Redesigning a minibinder against a bacterial glyoxalase/bleomycin resistance protein/dioxygenase

The binder covers a patch of strands and loops, rich in aromatic side chains, mostly near the C-terminus of this bacterial glyoxalase/bleomycin resistance protein/dioxygenase. All structures and binding effects here are computed, not measured.

Target: MSQLLALRPFVPAKDFELSKRFYEALGFRISHQDDNIAMMKAEGFSFILQNFYVKEFAENCMLQMLVRDVDAWWREVDPEALSSRFSVNPARAPAIQSWGMKVGFVFDPSGVLWHVGEVPF

Starting binder: DLDPRIRHRYEITREQLPRYLAAAFLEYAERIGGDERKRRALLELFLVAVRALERPGTPPSEIWARLRERSKESPEAKEAFRGIWESIMERAAR

Predicted complex (target, then binder):
Amino acid sequence: MSQLLALRPFVPAKDFELSKRFYEALGFRISHQDDNIAMMKAEGFSFILQNFYVKEFAENCMLQMLVRDVDAWWREVDPEALSSRFSVNPARAPAIQSWGMKVGFVFDPSGVLWHVGEVPF
Amino acid sequence: DLDPRIRHRYEITREQLPRYLAAAFLEYAERIGGDERKRRALLELFLVAVRALERPGTPPSEIWARLRERSKESPEAKEAFRGIWESIMERAAR
Repeated sequence: MSQLLALRPFVPAKDFELSKRFYEALGFRISHQDDNIAMMKAEGFSFILQNFYVKEFAENCMLQMLVRDVDAWWREVDPEALSSRFSVNPARAPAIQSWGMKVGFVFDPSGVLWHVGEVPF
Repeated sequence: DLDPRIRHRYEITREQLPRYLAAAFLEYAERIGGDERKRRALLELFLVAVRALERPGTPPSEIWARLRERSKESPEAKEAFRGIWESIMERAAR
């Protein structure tokens, strides 16, 4: 059996305070933080938001969030409104891709790209 | 143009998809053996795929949409659809 207890990516932030607000609006909560990091949690999952930014790293950072019903998640969160509110690249509503997943795309304030998808089953 | 990061390395063309589907259906058929409910569910998904592929211009996203919709008919259809999709993802990752 696996010895693994958690797996947490570090996610950069150009504006640490702005990114915290963005991820809270997206549905995460902060469980721990200091000046350098914020532990961002949703359900049993987490990532570490870093007060650290290099443009090339942030703009090449991609993460995937799988949800049970991406259309329902999209209605509840309304990422297009968040994109407008936070002045980031517009979110793209969920659509079935050539590989069969239904996927929406969300940019954070630092240029990090989230694939928000549901498995086709 | 789309952000390059939105394009996925699993992009599957209309020309590739029939071969991937054929392989996946055969693999799944072998896995389920003689289970009558599972075989019927698989056959029904197969017929949806064949009908969708009759038009050469039908995009992969539409073919997937039809399969997904049909998969809602039963738990066996959902399971078969999952197996087909997983097989194709594994092949496309090579």

Swaps always change the binder. Each variant is made from and compared with the running best, initially the starting binder.

1. Problem: The binder's Ile12 lies against target Trp99 and hydrogen-bonds through its backbone to Ser98, while binder Arg82 rests on target Phe121. Would I12V with R82D likely compromise the binder's hold? Solution: Yes, it is predicted to loosen, and no reliable pose emerges. Short, negative aspartate may cover an aromatic ring poorly, though either swap could be responsible.

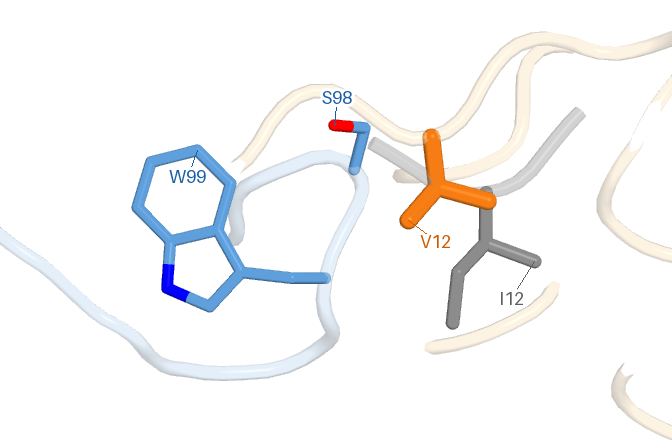
I12V beside target Ser98 and Trp99, with the old side chain gray, the new one orange and target residues blue. In every panel, a dashed line is a polar contact in that particular model; some don't hold up in repeat predictions, and the text doesn't count them.

2. Problem: Binder Ile6 touches target Phe105 and Leu113, and binder Met89 touches target Trp99. Is the I6D, M89L variant predicted to bind more strongly? Solution: No, it appears comparable. Asp6 keeps only Phe105, suggesting the Leu113 contact is dispensable. Leucine, nonpolar like methionine, still meets Trp99.

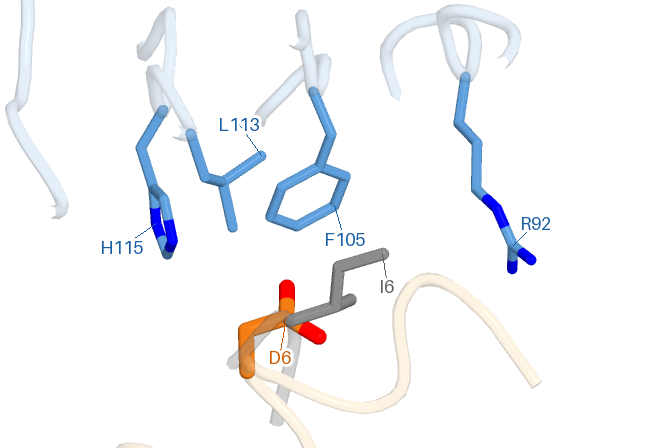
I6D near target Phe105 and Leu113.

3. Problem: In the binder, Arg68 forms a salt bridge with target Glu118, Phe81 rests on target Pro120, and Glu86 grazes target Phe121. Would R68H, F81W and E86S disrupt binding? Solution: Yes, predicted binding drops sharply, with no dependable pose. Tryptophan might crowd Pro120, but the causes cannot be separated.

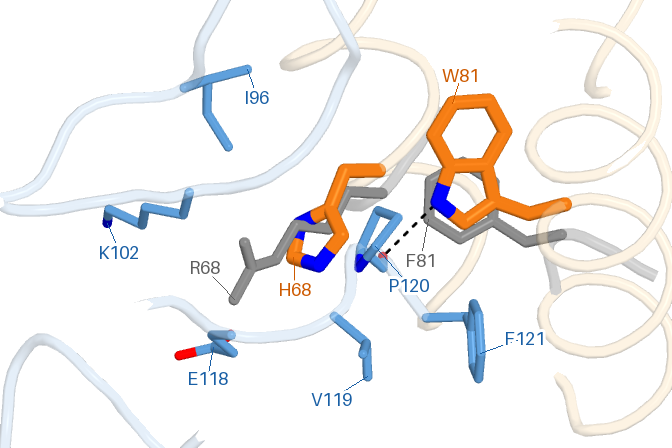
R68H and F81W near target Glu118, Pro120 and Phe121.

4. Problem: Binder Glu11 hydrogen-bonds to target Ser98. Binder Trp64 bonds to that serine's backbone and lies against target Trp99 and Gly100. Would E11H with W64Q weaken the hold? Solution: Yes, severely, in the prediction. The binder's placement becomes uncertain. Glycine leaves room for a broad ring, which glutamine probably cannot replace.

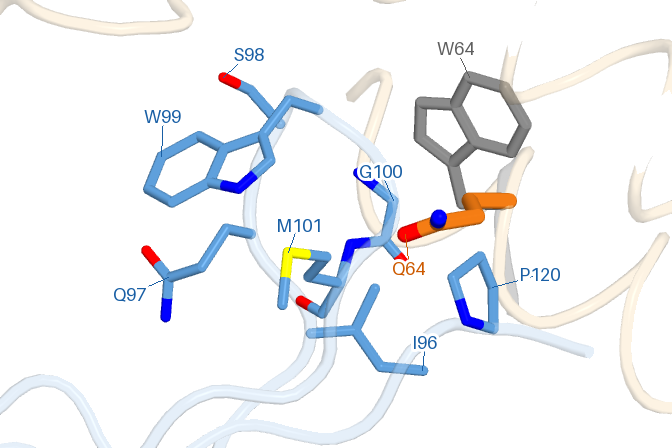
W64Q laid onto the earlier design's pose, beside target Ser98, Trp99 and Gly100.

5. Problem: Binder Glu11, Arg68 and Met89 meet target Ser98, Glu118 and Trp99, respectively. Are E11L, R68S and M89F predicted to strengthen binding? Solution: No, it appears weaker. Ser68 bonds to the target's Pro120 backbone and Phe89 keeps Trp99, but Leu11 and neighboring Ile12 lose their contacts. Leucine's side chain cannot hydrogen-bond, which may release this stretch of loop.

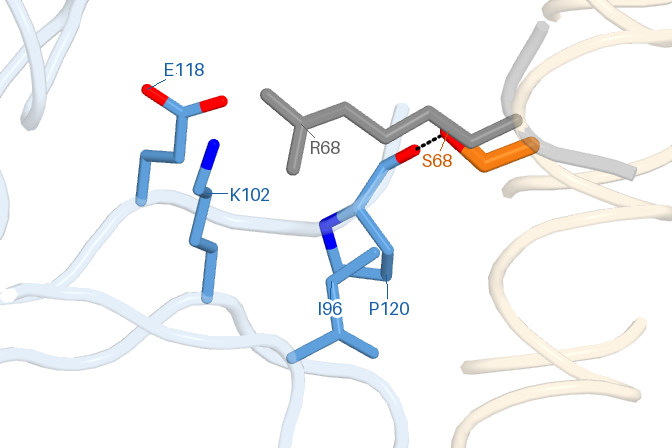
R68S near target Glu118 and Pro120.

6. Problem: Binder Tyr10 leans on target Trp99, while binder Leu2 and Glu86 only brush target Arg92 and Phe121. Would L2M, Y10F and E86K disrupt binding? Solution: No, modelled binding looks undisturbed. Met2 and Lys86 make no lasting contact. Phe10 stays on Trp99, so the tyrosine hydroxyl seems unnecessary.

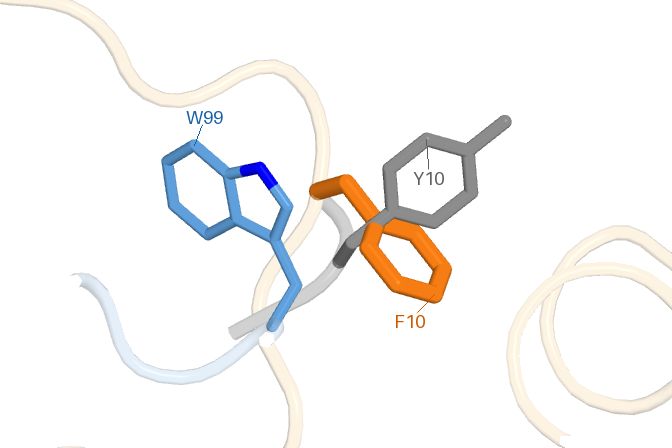
Y10F beside target Trp99.

7. Problem: Binder Ile6 covers target Phe105 and Leu113, binder Ile12 meets target Ser98 and Trp99, and binder Phe81 meets target Pro120. Would I6E, I12V and F81Y compromise the hold? Solution: Unlikely; the predicted hold stays about the same. Glu6 disengages, but the pose shifts and binder Pro4 reaches target Arg92, Phe105 and Phe107, perhaps compensating. Val12 and Tyr81 keep their partners, which points toward R82D as the trouble in variant 1.

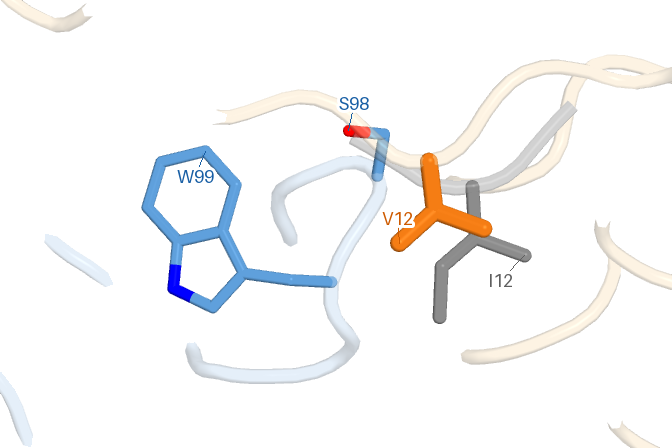
I12V beside target Ser98 and Trp99.

8. Problem: Binder Arg5 lies against target Glu59 and bonds to the Gly111 backbone, while binder Pro60 rests on target Ser98. Is the R5M, P60H variant predicted to bind more strongly? Solution: No, it appears to bind more weakly, without a settled pose. Methionine cannot donate arginine's hydrogen bond, and histidine may fit poorly in proline's place.

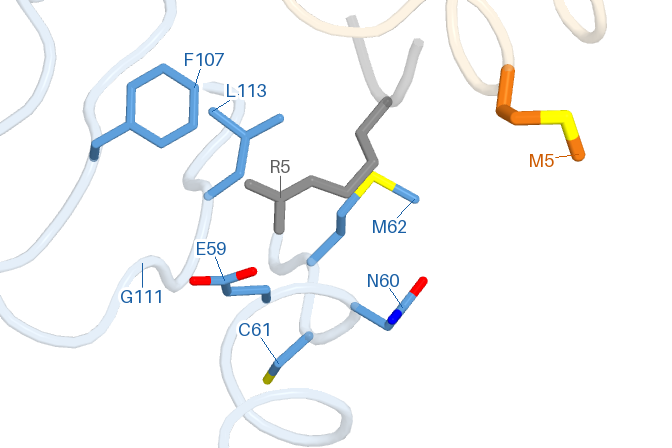
R5M laid onto the earlier design's pose, near target Glu59 and Gly111.

9. Problem: Binder Pro60, Phe81 and Met89 touch target Ser98, Pro120 and Trp99, respectively. Would P60F, F81Y and M89W disrupt binding? Solution: Yes, computed binding weakens and the pose is unreliable. Since F81Y is tolerated in variant 7, the bulky rings at 60 and 89 are likelier causes.

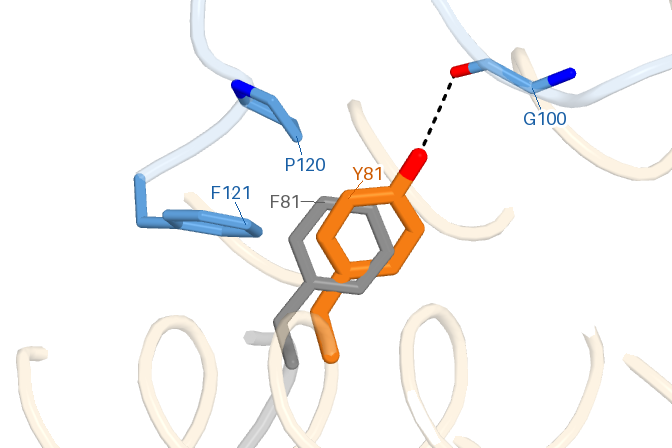
F81Y near target Pro120 and Phe121.

10. Problem: Binder His8 touches target Trp99 and His115, binder Trp64 spans target Ser98 to Gly100, and binder Arg68 pairs with target Glu118. Would H8Q, W64S and R68Y loosen the hold? Solution: Yes, a large loss is predicted, with no trustworthy pose. As in variant 4, losing Trp64's ring and hydrogen bond is a plausible, though not isolated, cause.

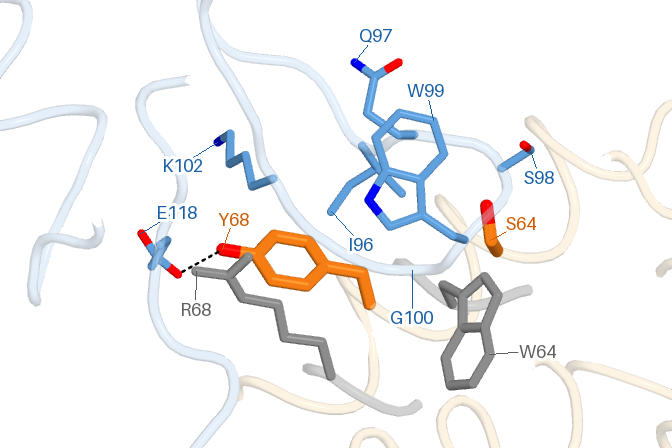
W64S and R68Y near target Ser98, Trp99, Gly100 and Glu118.

11. Problem: Binder Leu2 grazes target Arg92, binder Tyr10 touches target Trp99, and binder Ser61 touches target Ile96. Are L2M, Y10F and S61Q predicted to strengthen binding? Solution: No, it appears comparable. Met2 stays unengaged and Phe10 keeps Trp99. The longer Gln61 trades Ile96 for target Gln97 and Ser98, apparently an even exchange.

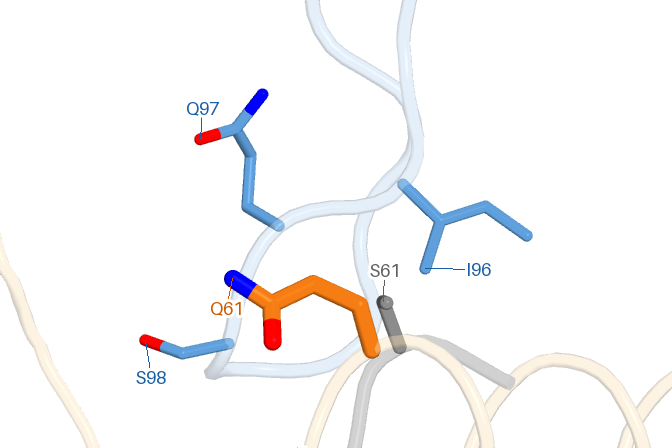
S61Q beside target Ile96, Gln97 and Ser98.

12. Problem: Binder Pro60 sits against target Ser98, and binder Arg82 against target Phe121. Would P60L with R82N disrupt binding? Solution: Yes, predicted binding falls and no clear pose forms. Both positions have changed in earlier losses, so compact proline and long arginine may each matter.

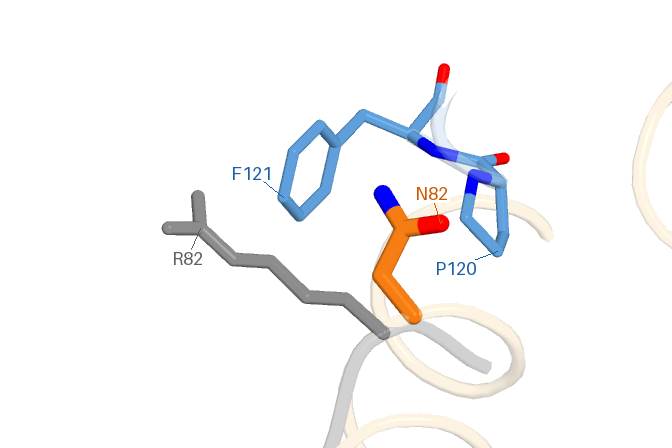
R82N near target Pro120 and Phe121.

13. Problem: Binder Arg68 pairs with target Glu118. Binder Trp85 bonds to the target's Trp99 backbone and contacts Met101, Pro120 and Phe121. Would R68I with W85Y compromise the hold? Solution: Unlikely; it is predicted to tighten, and this variant becomes the running best. Ile68 lies on Pro120. Tyr85 preserves the hydrogen bond, Pro120 and Phe121, and exchanges Met101 for Gly100. Nonpolar packing may be worth more here than the salt bridge, though the swaps share the credit.

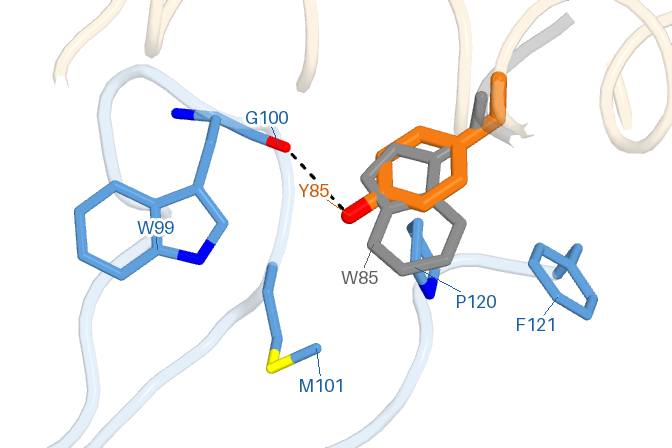
W85Y among target Trp99, Gly100, Met101, Pro120 and Phe121.

14. Problem: Binder Arg5 now bonds to the backbones of target Glu59 and Gly111 and touches Met62 and Leu113. Binder Ala65 grazes target Ile96, and binder Met89 meets target Trp99. Are R5N, A65W and M89Y predicted to strengthen binding? Solution: No, it appears weaker. Asn5 touches only target Phe107, and Tyr89 leaves Trp99. Those losses seem to outweigh Trp65 packing on Ile96, binder Ile6 reaching Leu113, and a salt bridge from binder Asp3 to target Arg92.

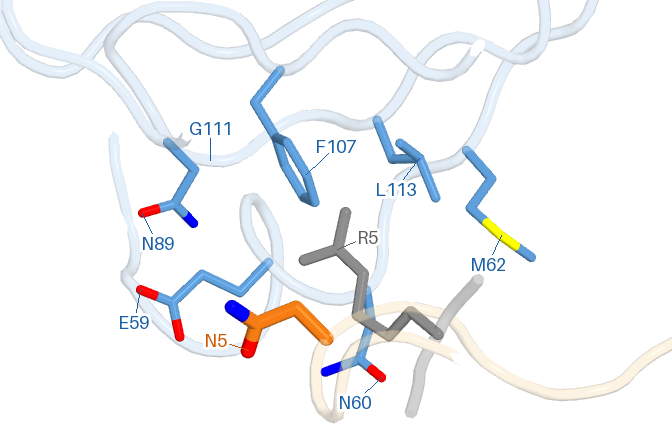
R5N near target Glu59, Phe107 and Gly111.

15. Problem: Binder Asp1 brushes target Arg92, binder Ile6 now contacts target Arg92, Phe105 and Phe107, and binder Tyr10 leans on target Trp99. Would D1N, I6Q and Y10L disrupt binding? Solution: No, they enhance predicted binding and are carried forward in the running best. Asn1 has no stable partner, Gln6 keeps only Phe105, and Leu10 stays on Trp99. These contacts do not explain the gain.

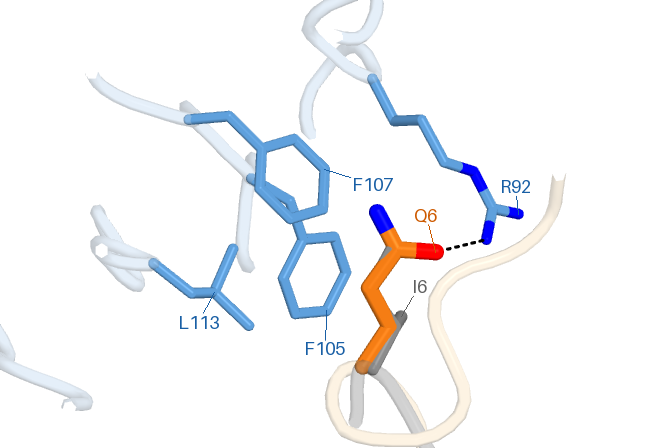
I6Q near target Arg92, Phe105 and Phe107.

16. Problem: Binder His8 now touches target Met62, and binder Ile68 rests on target Pro120. Would H8G with I68R compromise the hold? Solution: Yes, the predicted hold is far weaker. Gly8 hardly reaches Met62, and binder Leu2 gains target Phe107. Arg68 regains its salt bridge to target Glu118, but binder Phe81 loses target Phe121 and binder Tyr85 loses its bond to target Trp99. Arginine may unseat the neighboring helix.

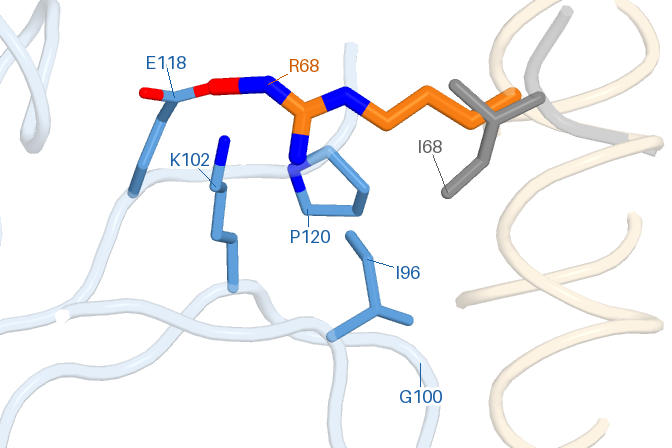
I68R near target Glu118 and Pro120.

17. Problem: Binder His8 touches target Met62, binder Glu11 bonds to target Ser98 and touches Trp99, and binder Lys78 has no regular partner. Is the H8G, E11D, K78R variant predicted to bind more strongly? Solution: Yes, it appears stronger and becomes the running best. Gly8 skims target Met62 and His115, Asp11 keeps only the Ser98 bond, Arg78 stays free, and binder Leu2 gains target Phe107. Glycine's flexibility or aspartate's shorter reach may help the loop settle. With H8G tolerated here, I68R probably caused the preceding loss.

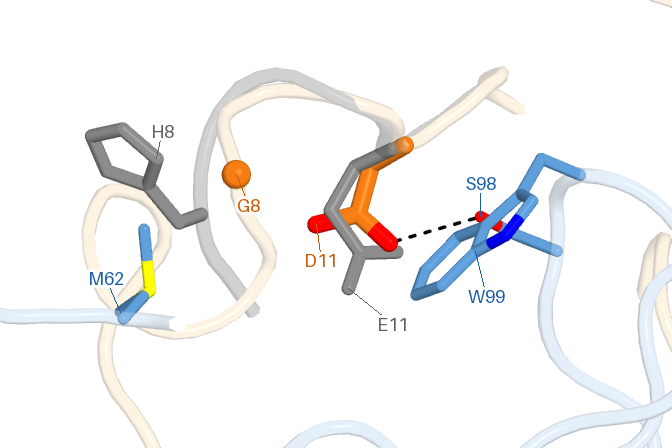
E11D and H8G near target Met62, Ser98 and Trp99.

18. Problem: Binder Arg5 now only grazes target Met62, and binder Arg82 rests on target Phe121. Binder Tyr85 bonds to the target's Trp99 backbone and contacts Gly100, Pro120 and Phe121. Would R5I, R82Y and Y85V disrupt binding? Solution: Yes, computed binding falls steeply and the pose is unresolved. Valine offers neither a ring nor a side-chain hydrogen bond, making it a likely contributor.

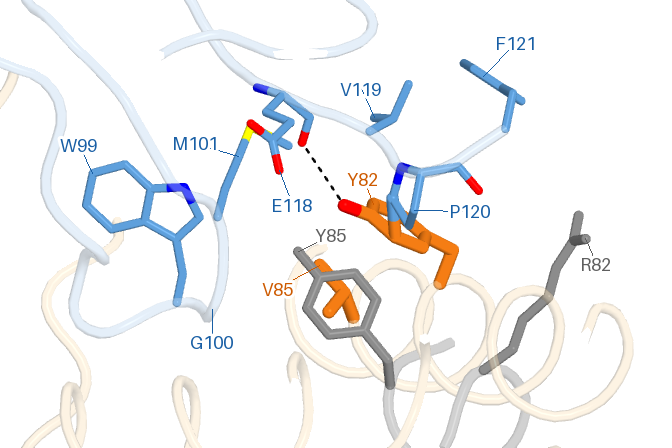
Y85V and R82Y near target Trp99, Pro120 and Phe121.

19. Problem: Binder Asp11 bonds to target Ser98, and binder Glu86 brushes target Phe121. Would D11E with E86Q loosen the hold? Solution: Yes, it is predicted to weaken. Glu11 keeps the bond and adds target Trp99, while Gln86 remains marginal. The shorter acid may position the loop better, though the contacts do not show why and E86Q could contribute.

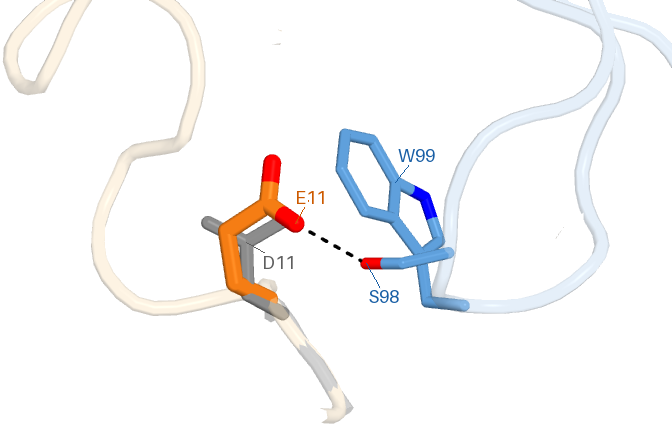
D11E beside target Ser98 and Trp99.

The overall best is variant 17, carrying D1N, I6Q, H8G, Y10L, E11D, R68I, K78R and W85Y. It has a confidently modelled interface and far better predicted binding than the starting binder.

Final binder: NLDPRQRGRLDITREQLPRYLAAAFLEYAERIGGDERKRRALLELFLVAVRALERPGTPPSEIWARLIERSKESPEAREAFRGIYESIMERAAR

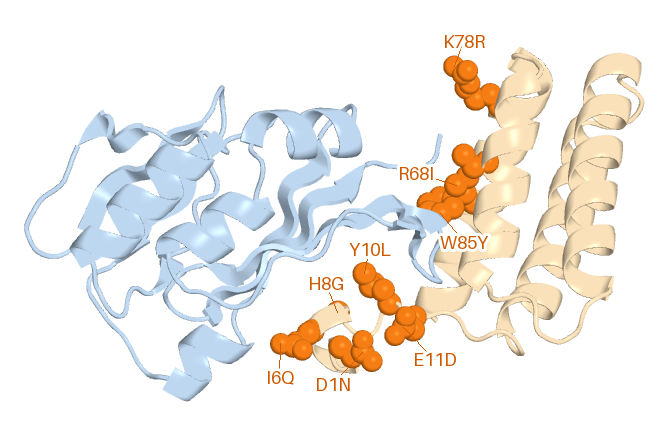
The final complex, with the target pale blue, the binder pale orange and side chains that differ from the start as orange spheres.

The predictions favor a binder that surrounds the target's Ser98, Trp99 and Gly100. They favor tryptophan at binder position 64 and tyrosine at 85, each combining a ring with a hydrogen bond to the target's backbone. Target Ser98 suits a short acid at binder 11, a backbone bond from 12 and proline at 60. Target Trp99 suits moderately sized nonpolar side chains at binder 10, 12 and 89.

For target Pro120 and Phe121, the predictions favor isoleucine at binder 68, phenylalanine at 81 and arginine at 82. The binder's opening loop is more forgiving: Leu2 finishes on target Phe105 and Phe107, and Gln6 on target Leu113 with a backbone bond to His115.

Because swaps come in groups, the cautions are inferences. The predictions argue against small replacements at binder 64 or 85, aromatic rings at 89, replacing Arg5, Pro60 or Arg82, and giving up packing on target Pro120 for a salt bridge to Glu118.